The target is a type II toxin-antitoxin system HicA family toxin from Bradyrhizobium.

Target sequence: MSQIDKLKDSFGDCRGTYRYRDFERLITAMGFAQLRAGKTGGSRRKFMHGMTKSMIFLDEPHDGEMRPAMVRRLQEQLENLGLL

Starting binder, an antibody Fv and the first reference: VH: DVQLQESGPSLVKPSQTLSLTCSVTGDSAGIWLISWIRKFPGNRLEYMGYVNRSGNTNYNPSLKSRISITRDTSKNQYYLDLNSVTTEDTATYYCANSDFDYWGQGTLVTVSA VL: DIVLTQSPATLSVTPGNSVSLSCRASQSVGKFFHWYQQKSHESPRLLIKYISQSQSGIPSRFSGSGSGTDFTLSINSVETEDFGMYFCQQLLGTPPTFGGGTKLEIK

Predicted starting complex, target first:
Amino acid sequence: MSQIDKLKDSFGDCRGTYRYRDFERLITAMGFAQLRAGKTGGSRRKFMHGMTKSMIFLDEPHDGEMRPAMVRRLQEQLENLGLL
Amino acid sequence: DVQLQESGPSLVKPSQTLSLTCSVTGDSAGIWLISWIRKFPGNRLEYMGYVNRSGNTNYNPSLKSRISITRDTSKNQYYLDLNSVTTEDTATYYCANSDFDYWGQGTLVTVSA
Amino acid sequence: DIVLTQSPATLSVTPGNSVSLSCRASQSVGKFFHWYQQKSHESPRLLIKYISQSQSGIPSRFSGSGSGTDFTLSINSVETEDFGMYFCQQLLGTPPTFGGGTKLEIK
Repeated sequence: MSQIDKLKDSFGDCRGTYRYRDFERLITAMGFAQLRAGKTGGSRRKFMHGMTKSMIFLDEPHDGEMRPAMVRRLQEQLENLGLL
Repeated sequence: DVQLQESGPSLVKPSQTLSLTCSVTGDSAGIWLISWIRKFPGNRLEYMGYVNRSGNTNYNPSLKSRISITRDTSKNQYYLDLNSVTTEDTATYYCANSDFDYWGQGTLVTVSA
Repeated sequence: DIVLTQSPATLSVTPGNSVSLSCRASQSVGKFFHWYQQKSHESPRLLIKYISQSQSGIPSRFSGSGSGTDFTLSINSVETEDFGMYFCQQLLGTPPTFGGGTKLEIK
């Protein structure tokens, strides 16, 4: 099982907080690239999938931990895209 | 390891439908969509379109009236149909994954009377 | 469609020398820009994605740079295995498009 497969399983199974850096690695491996690297919105982050043009928006947590509500929202979004 | 391989006829007559299959073998867990790309004589590459895991498609507007990309998840196969071909459709046809880091070997299709 | 213009069309180089290959987009493509190598009788090989991200297994002598509309693939100290075609690709516009290629050949 690859490192990315492990990240996919851990994020998909997550029911609490999740490390932002691990989430960022996961979606980068899925084909997302960050737009405008936080220069305009402080903690606001925008990612776009290069092929499908799907967008992910989130605020980067100050302590590096994504809260459960954000995790659930992003799990649902990735599932709807067929990526999770 | 993921392997992609194109198959289908190497010769098609004008006005017919060009039908190709992309077979995916090995560990396909990272395959989110399959794209079709063709290379014309003279080294011009053209993106044709994709089909994703959900069956959604996106086609190059220049081909939209003639192209269909489909899949059979039970066989892990992806299909390209290009209708009403002319000699200008002579090319090497490739399938590739979403990140373009896995490509098939390519199959040359000649359209000739 | 977004047009990518690669120059030069052919680049002759003696092994050991360094070269730069140019690709210019007809409008900004942001970071959605890749480089490929294609040797005779082979499929395209992704070298660099998102302007400057080298793929696993690509020699460090390959690097990408640029922004917006002007992009460069640099090959430091060309080796004999590097000869072949090089293509750029943009993925921001619909459809994705490729440049016409640069042939890298031995001088």

Every structure and binding outcome here is a computed estimate drawn from modelled complexes; none has been measured in a lab. Residues marked H: or L: belong to the binder's heavy or light chain, numbered sequentially along each; residues without a prefix belong to the target.

Identify the impact of H:L33V + H:Y50E on the binding strength of this binder.

Prediction: binding strength decreases, so the reference stays as it is. In the reference, H:Y50 in CDR-H2 lies against M51, while H:L33 in CDR-H1 makes only slight contact with M51 and T52. With both swaps in place, the model cannot settle on a trustworthy placement for either residue. A likely factor is that glutamate gives up tyrosine's aromatic ring, which covers the greasy M51, and brings a charge instead.

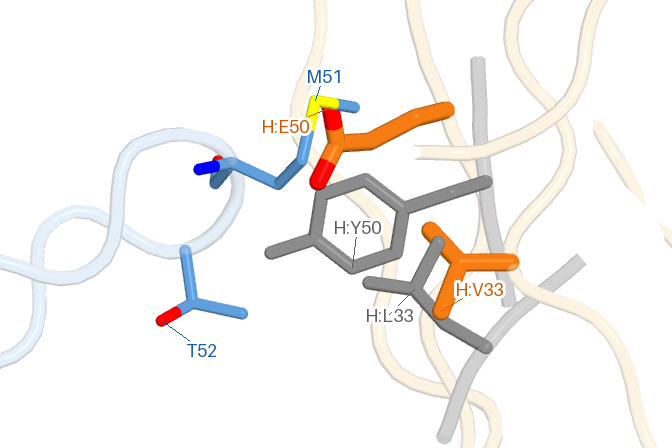
H:Y50E and H:L33V near M51 and T52, with old side chains in gray, new ones in orange and target residues in blue. The close-ups each come from a single predicted structure, whose polar contacts are dashed; the text counts only contacts that most of the models share.

How's binding affected by H:S35Q + L:L92Y?

Prediction: negatively; the reference is kept. Both original residues are minor players. H:S35 in CDR-H1 just reaches M51, and L:L92 in CDR-L3 lightly touches M48 and K53. The variant's pose is too uncertain to show what glutamine or tyrosine does instead. Both new side chains are larger than the old ones, so crowding is a possible cause, but the contacts cannot confirm it or say which swap matters more.

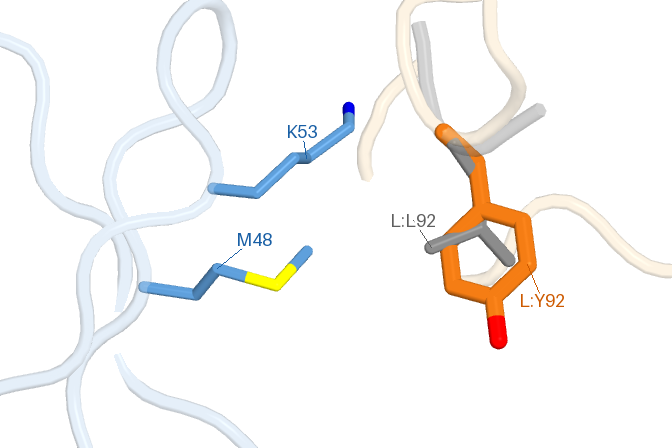
L:L92Y, with M48 and K53 of the target drawn.

Could you be kind and say whether after H:S35R + H:Y50N the binder attaches to the target better than before?

Prediction: no, it attaches less well, and the reference does not change. H:S35 offers only a faint touch on M51, whereas H:Y50 rests firmly against that same methionine. Neither arginine nor asparagine gets a reliable position in the model. Asparagine is small and polar and has no ring to lay over M51, which may be part of the loss; the arginine's share cannot be separated out.

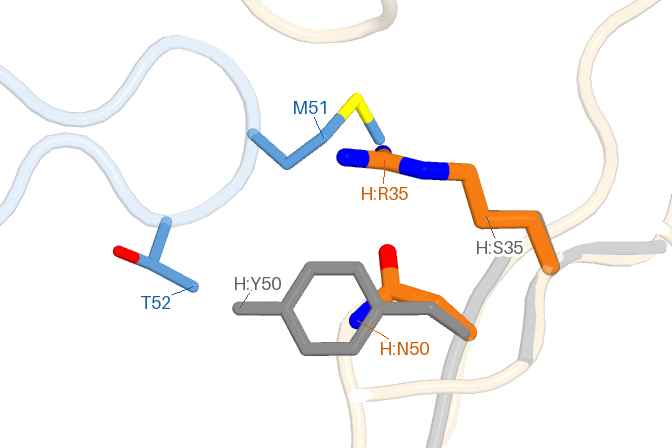
H:S35R and H:Y50N, the variant laid onto the earlier design's pose, with M51 and T52 drawn.

I only have budget for variants that improve binding. Does H:W32L + H:Y50L qualify?

Prediction: it doesn't; binding goes down, and the reference stands. H:W32 in CDR-H1 spreads over K8, M30 and L83, and H:Y50 covers M51. Leucine is hydrophobic too, yet the model finds no dependable pose with it at both positions. Greasiness alone therefore seems not to be enough: the pair of swaps removes two aromatic side chains at once, and that lost surface is the likeliest reason.

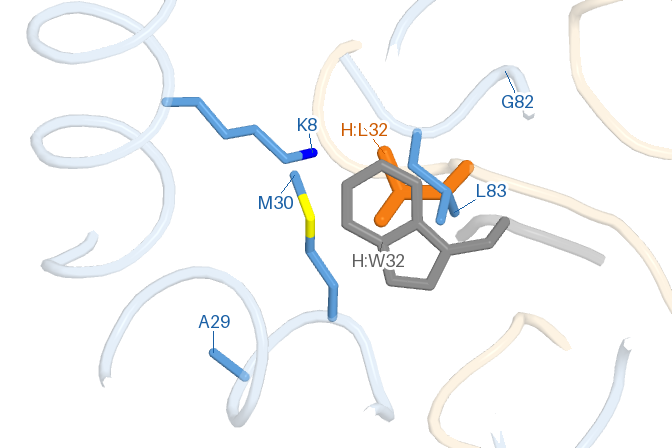
H:W32L, with K8, A29, M30, G82 and L83 of the target drawn.

So if I introduce H:S98T + H:D99N, does binding go down?

Prediction: no, it goes up, and this variant becomes the reference. Both positions are in CDR-H3. H:S98 lightly touches M51, and as threonine it reaches M30 as well. H:D99 only brushes A29 and G31, but as asparagine its side chain hydrogen-bonds to the backbone of A29. Elsewhere, the side chain of L:K31 gains a hydrogen bond to the backbone of Q34. Trading a charged side chain for a neutral, polar one plausibly helps, though the two swaps are not tested apart.

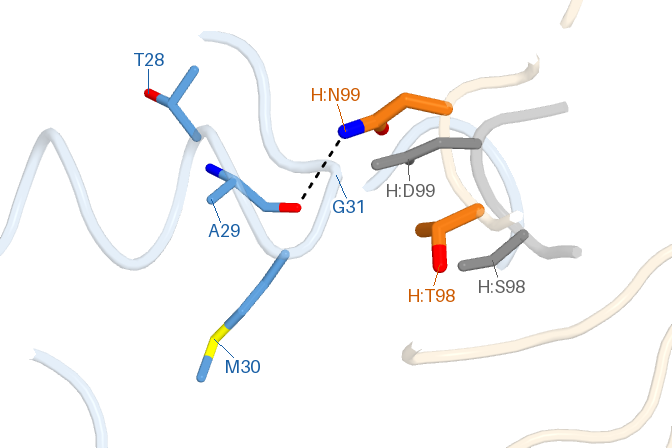
H:D99N and H:S98T, with T28, A29, M30 and G31 of the target drawn.

Identify the impact of H:A29I + L:K31I on the binding strength of this binder.

Prediction: binding strength increases, and the variant is the new reference. H:A29 in CDR-H1 has only weak contact with S2 and D5; isoleucine sits more fully against D5. In CDR-L1, L:K31 lies on A33 and hydrogen-bonds to the backbone of Q34. Isoleucine gives up that bond and settles on L35 instead. Meanwhile H:W32 gains contact with L26, and H:N99 gains a hydrogen bond to the backbone of T28. Matching a greasy side chain to L35 may repay the lost bond, but the credit belongs to the pair.

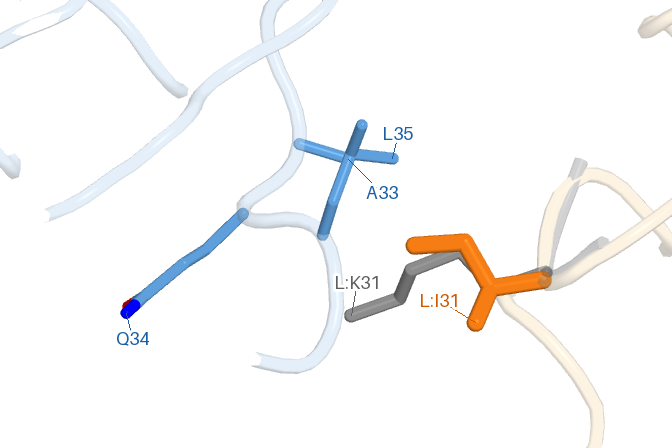
L:K31I, with A33, Q34 and L35 of the target drawn.

How's binding affected by H:T98S + L:L92Y?

Prediction: negatively, so the reference holds. H:T98 makes light contact with A29, M30, G31 and M51; serine keeps only M30 and M51. L:L92 grazes M48 and K53, and tyrosine keeps only K53. H:W32 also loses its contact with A29 and its side chain's hydrogen bond to the backbone of L83. Serine's smaller size fits the thinner contact at position 98, while L:L92Y now appears in a second weaker variant, again with a partner.

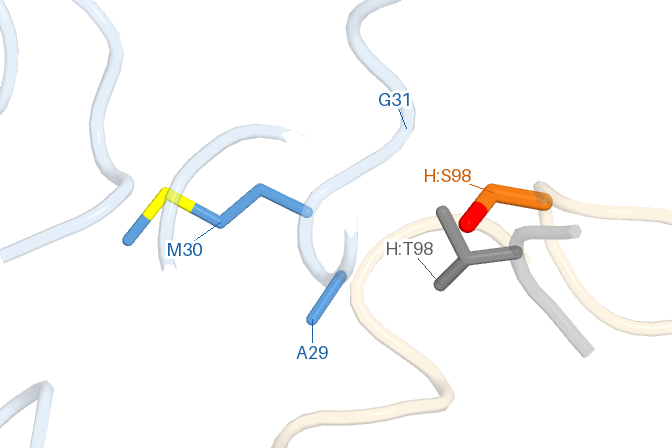
H:T98S, with A29, M30 and G31 of the target drawn.

Could you be kind and say whether after H:N52M + H:F100W the binder attaches to the target better than before?

Prediction: yes, it attaches better, and the reference moves to this variant. H:N52 in CDR-H2 has no lasting contact with the target, but methionine there lies against T52. In CDR-H3, both H:F100 and its tryptophan replacement cover M51. Around them, H:S28 gains a hydrogen bond to K8 and H:I29 gains contact with K8 and M30, while H:W32 leaves I4, L26 and A29. Tryptophan's larger aromatic surface suits a greasy neighbor such as M51, a plausible part of the gain.

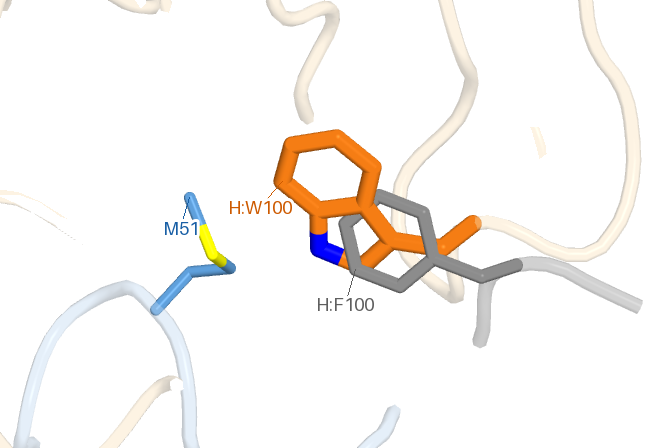
H:F100W, with M51 of the target drawn.

I only have budget for variants that improve binding. Does H:W100Y + L:Y50V qualify?

Prediction: it doesn't; binding goes down by a large margin, and the reference stays. Tyrosine at H:100 still covers M51. In CDR-L2, L:Y50 rests against A33, but valine scarcely reaches it, as its smaller size would suggest. The losses spread: H:S28 drops its hydrogen bond to K8, H:I29 leaves M30, and H:M52 leaves T52. A new contact between L:L91 and M51 does not make up for them. Which swap does more harm is unresolved.

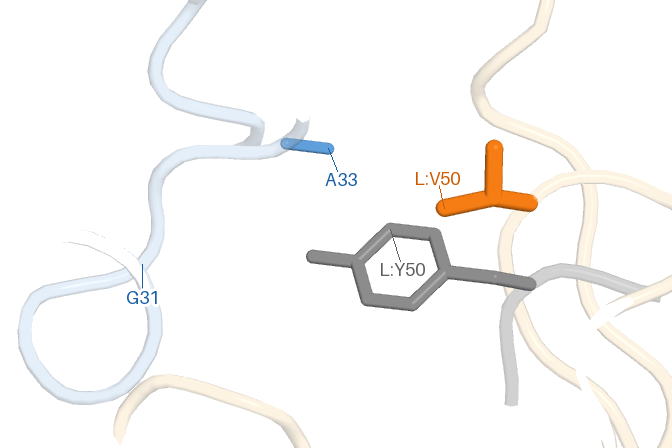
L:Y50V, with G31 and A33 of the target drawn.

So if I introduce L:T94Y + L:P96I, does binding go down?

Prediction: no, it holds about steady, which is not enough to replace the reference. Both positions are in CDR-L3. L:T94 has a faint touch on K53, which tyrosine does not reliably keep. L:P96 lies against M51, and so does isoleucine. H:Y47, a framework residue, loses its own contact with M51. One hydrophobic side chain standing in for another at position 96 may explain why so little changes.

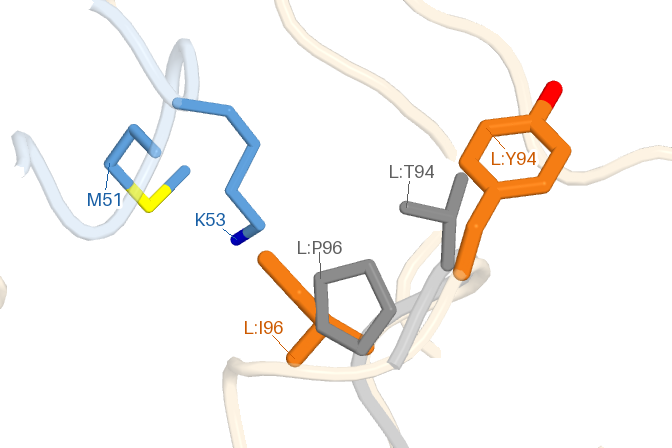
L:P96I and L:T94Y, with M51 and K53 of the target drawn.

Identify the impact of H:S28E + L:P96Y on the binding strength of this binder.

Prediction: binding strength decreases sharply, and the reference is unchanged. H:S28 in CDR-H1 hydrogen-bonds to K8, but glutamate has no steady contact there despite its opposite charge. L:Y96 looks good locally: it still covers M51 and its side chain adds a hydrogen bond to that residue's backbone. Yet the whole pose shifts. H:W32 moves off H49 and T52 onto I4, L26 and A29, and H:I29 leaves M30. The local contacts at position 96 do not explain so large a drop; the acidic D5 nearby may make glutamate unwelcome.

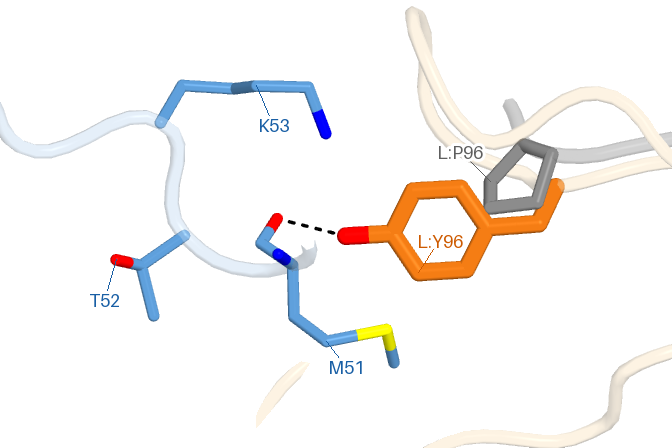
L:P96Y, with M51, T52 and K53 of the target drawn.

How's binding affected by H:W32Y + L:F32V?

Prediction: very negatively; the reference remains. H:W32 now spans H49, T52, L81 and L83, and its side chain hydrogen-bonds to the backbone of L81. Tyrosine lies on K8, A29 and M30 instead. In CDR-L1, L:F32 covers A33, L35, M48 and G50, of which valine keeps only M48 and G50. The binder shifts on the target, and H:S28 loses its bond to K8. Both swaps shrink an aromatic anchor or remove it, a reasonable cause that cannot be divided between them.

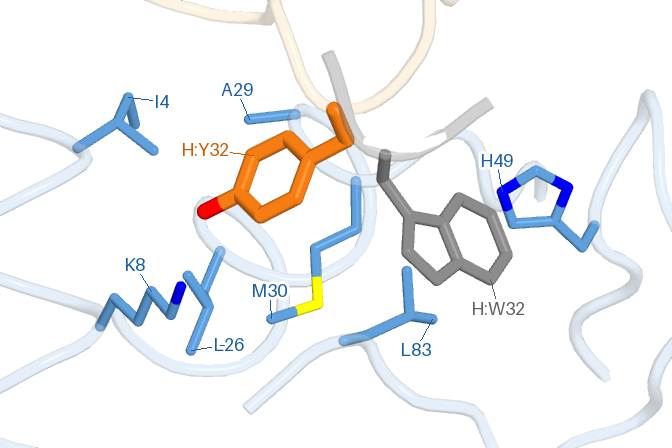
H:W32Y, with I4, K8, L26, A29, M30, H49 and L83 of the target drawn.

Could you be kind and say whether after H:Y50I + L:F32M the binder attaches to the target better than before?

Prediction: no, it attaches far less well, and the reference is retained. H:Y50 lies on M51, and L:F32 covers A33, L35, M48 and G50. Both replacements are hydrophobic, but neither is placed with any certainty. As both swaps take away a ring, the shared inference is that these sites need aromatic surface, not just greasy character.

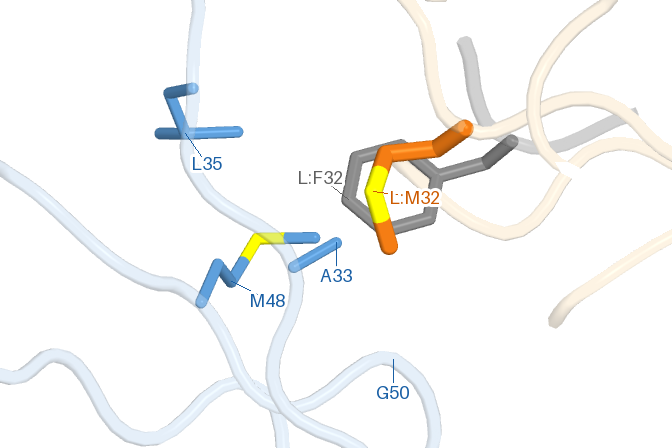
L:F32M, with A33, L35, M48 and G50 of the target drawn.

I only have budget for variants that improve binding. Does H:S28D + H:W100L qualify?

Prediction: it doesn't; binding goes down, and the reference carries on. H:S28 loses its hydrogen bond to K8, and aspartate puts a negative charge close to the negative D5, a probable source of repulsion. Leucine at H:100 still covers M51, though without tryptophan's rings. H:W32 also gives up L81, including the bond to its backbone, and H:M52 leaves T52. New contacts from L:I31 to L35 and from L:L91 to G50 do not offset this.

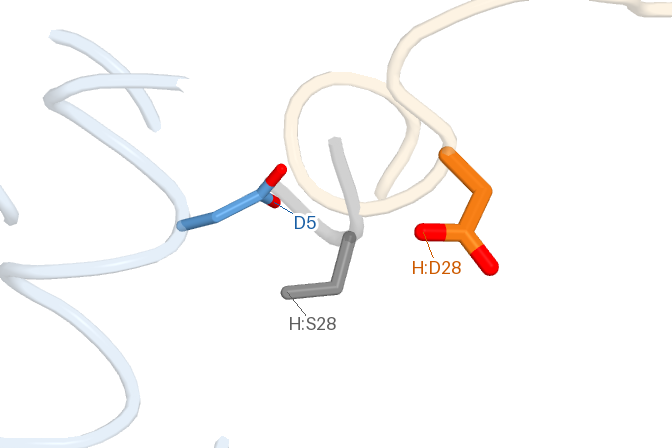
H:S28D, the old binder laid onto the new pose, with D5 of the target drawn.

So if I introduce H:N99V + L:F32S, does binding go down?

Prediction: yes, it drops a long way, and the reference is not replaced. The side chain of H:N99 hydrogen-bonds to the backbone of A29; valine cannot, and lies against G31 instead. L:F32 covers A33, L35, M48 and G50, while serine only just meets M48. The pose shifts, and H:S28 again loses K8. Losing a polar partner and an aromatic one together fits the size of the drop, without showing which counts more.

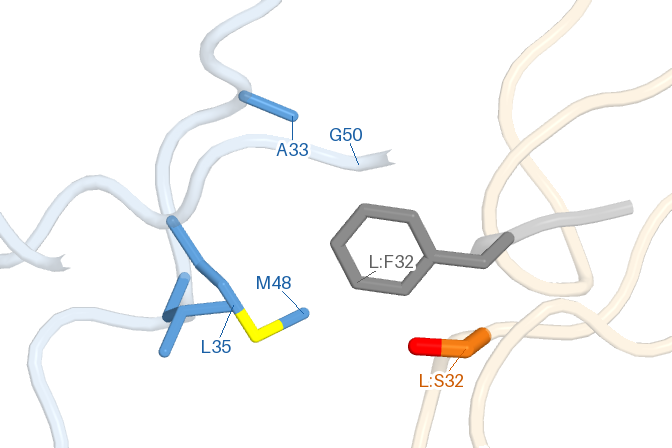
L:F32S, with A33, L35, M48 and G50 of the target drawn.

The best design overall is the reference set by H:N52M + H:F100W, which also carries H:A29I, H:S98T, H:D99N and L:K31I. It is predicted to bind far better than the starting binder.

Final binder: VH: DVQLQESGPSLVKPSQTLSLTCSVTGDSIGIWLISWIRKFPGNRLEYMGYVMRSGNTNYNPSLKSRISITRDTSKNQYYLDLNSVTTEDTATYYCANTNWDYWGQGTLVTVSA VL: DIVLTQSPATLSVTPGNSVSLSCRASQSVGIFFHWYQQKSHESPRLLIKYISQSQSGIPSRFSGSGSGTDFTLSINSVETEDFGMYFCQQLLGTPPTFGGGTKLEIK

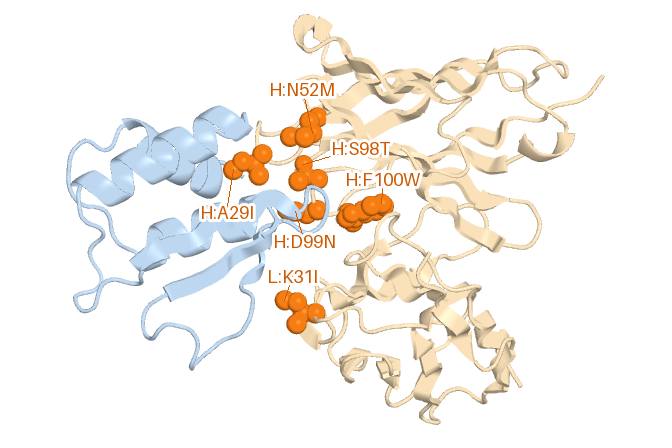
The whole final complex, with the target in pale blue, the binder in pale orange and the side chains that differ from the start as orange spheres.

What does this target want from a binder? The predictions favor aromatic side chains at the main anchors. H:Y50 and H:W100 cover M51, H:W32 reaches H49, T52, L81 and L83, and L:F32 covers A33, L35, M48 and G50. Every smaller or non-aromatic replacement tried at these four positions comes out weaker, though always alongside another swap. L:Y50, against A33, seems to belong with them, on the evidence of a single paired variant.

Polar side chains suit two places: a small one at H:28, beside K8, and asparagine at H:99, where it bonds to the backbone of A29. Hydrophobic side chains are favored at H:29, H:52 and L:31, each supported by one paired gain. At L:96, proline and isoleucine look interchangeable.

What to avoid: acids at H:28, close to D5; trimming the aromatic anchors, even to other greasy side chains; and, more tentatively, bulk at H:35 or tyrosine at L:92. A good local contact is no guarantee either, as L:P96Y shows: it gains a bond in a variant predicted to bind far worse.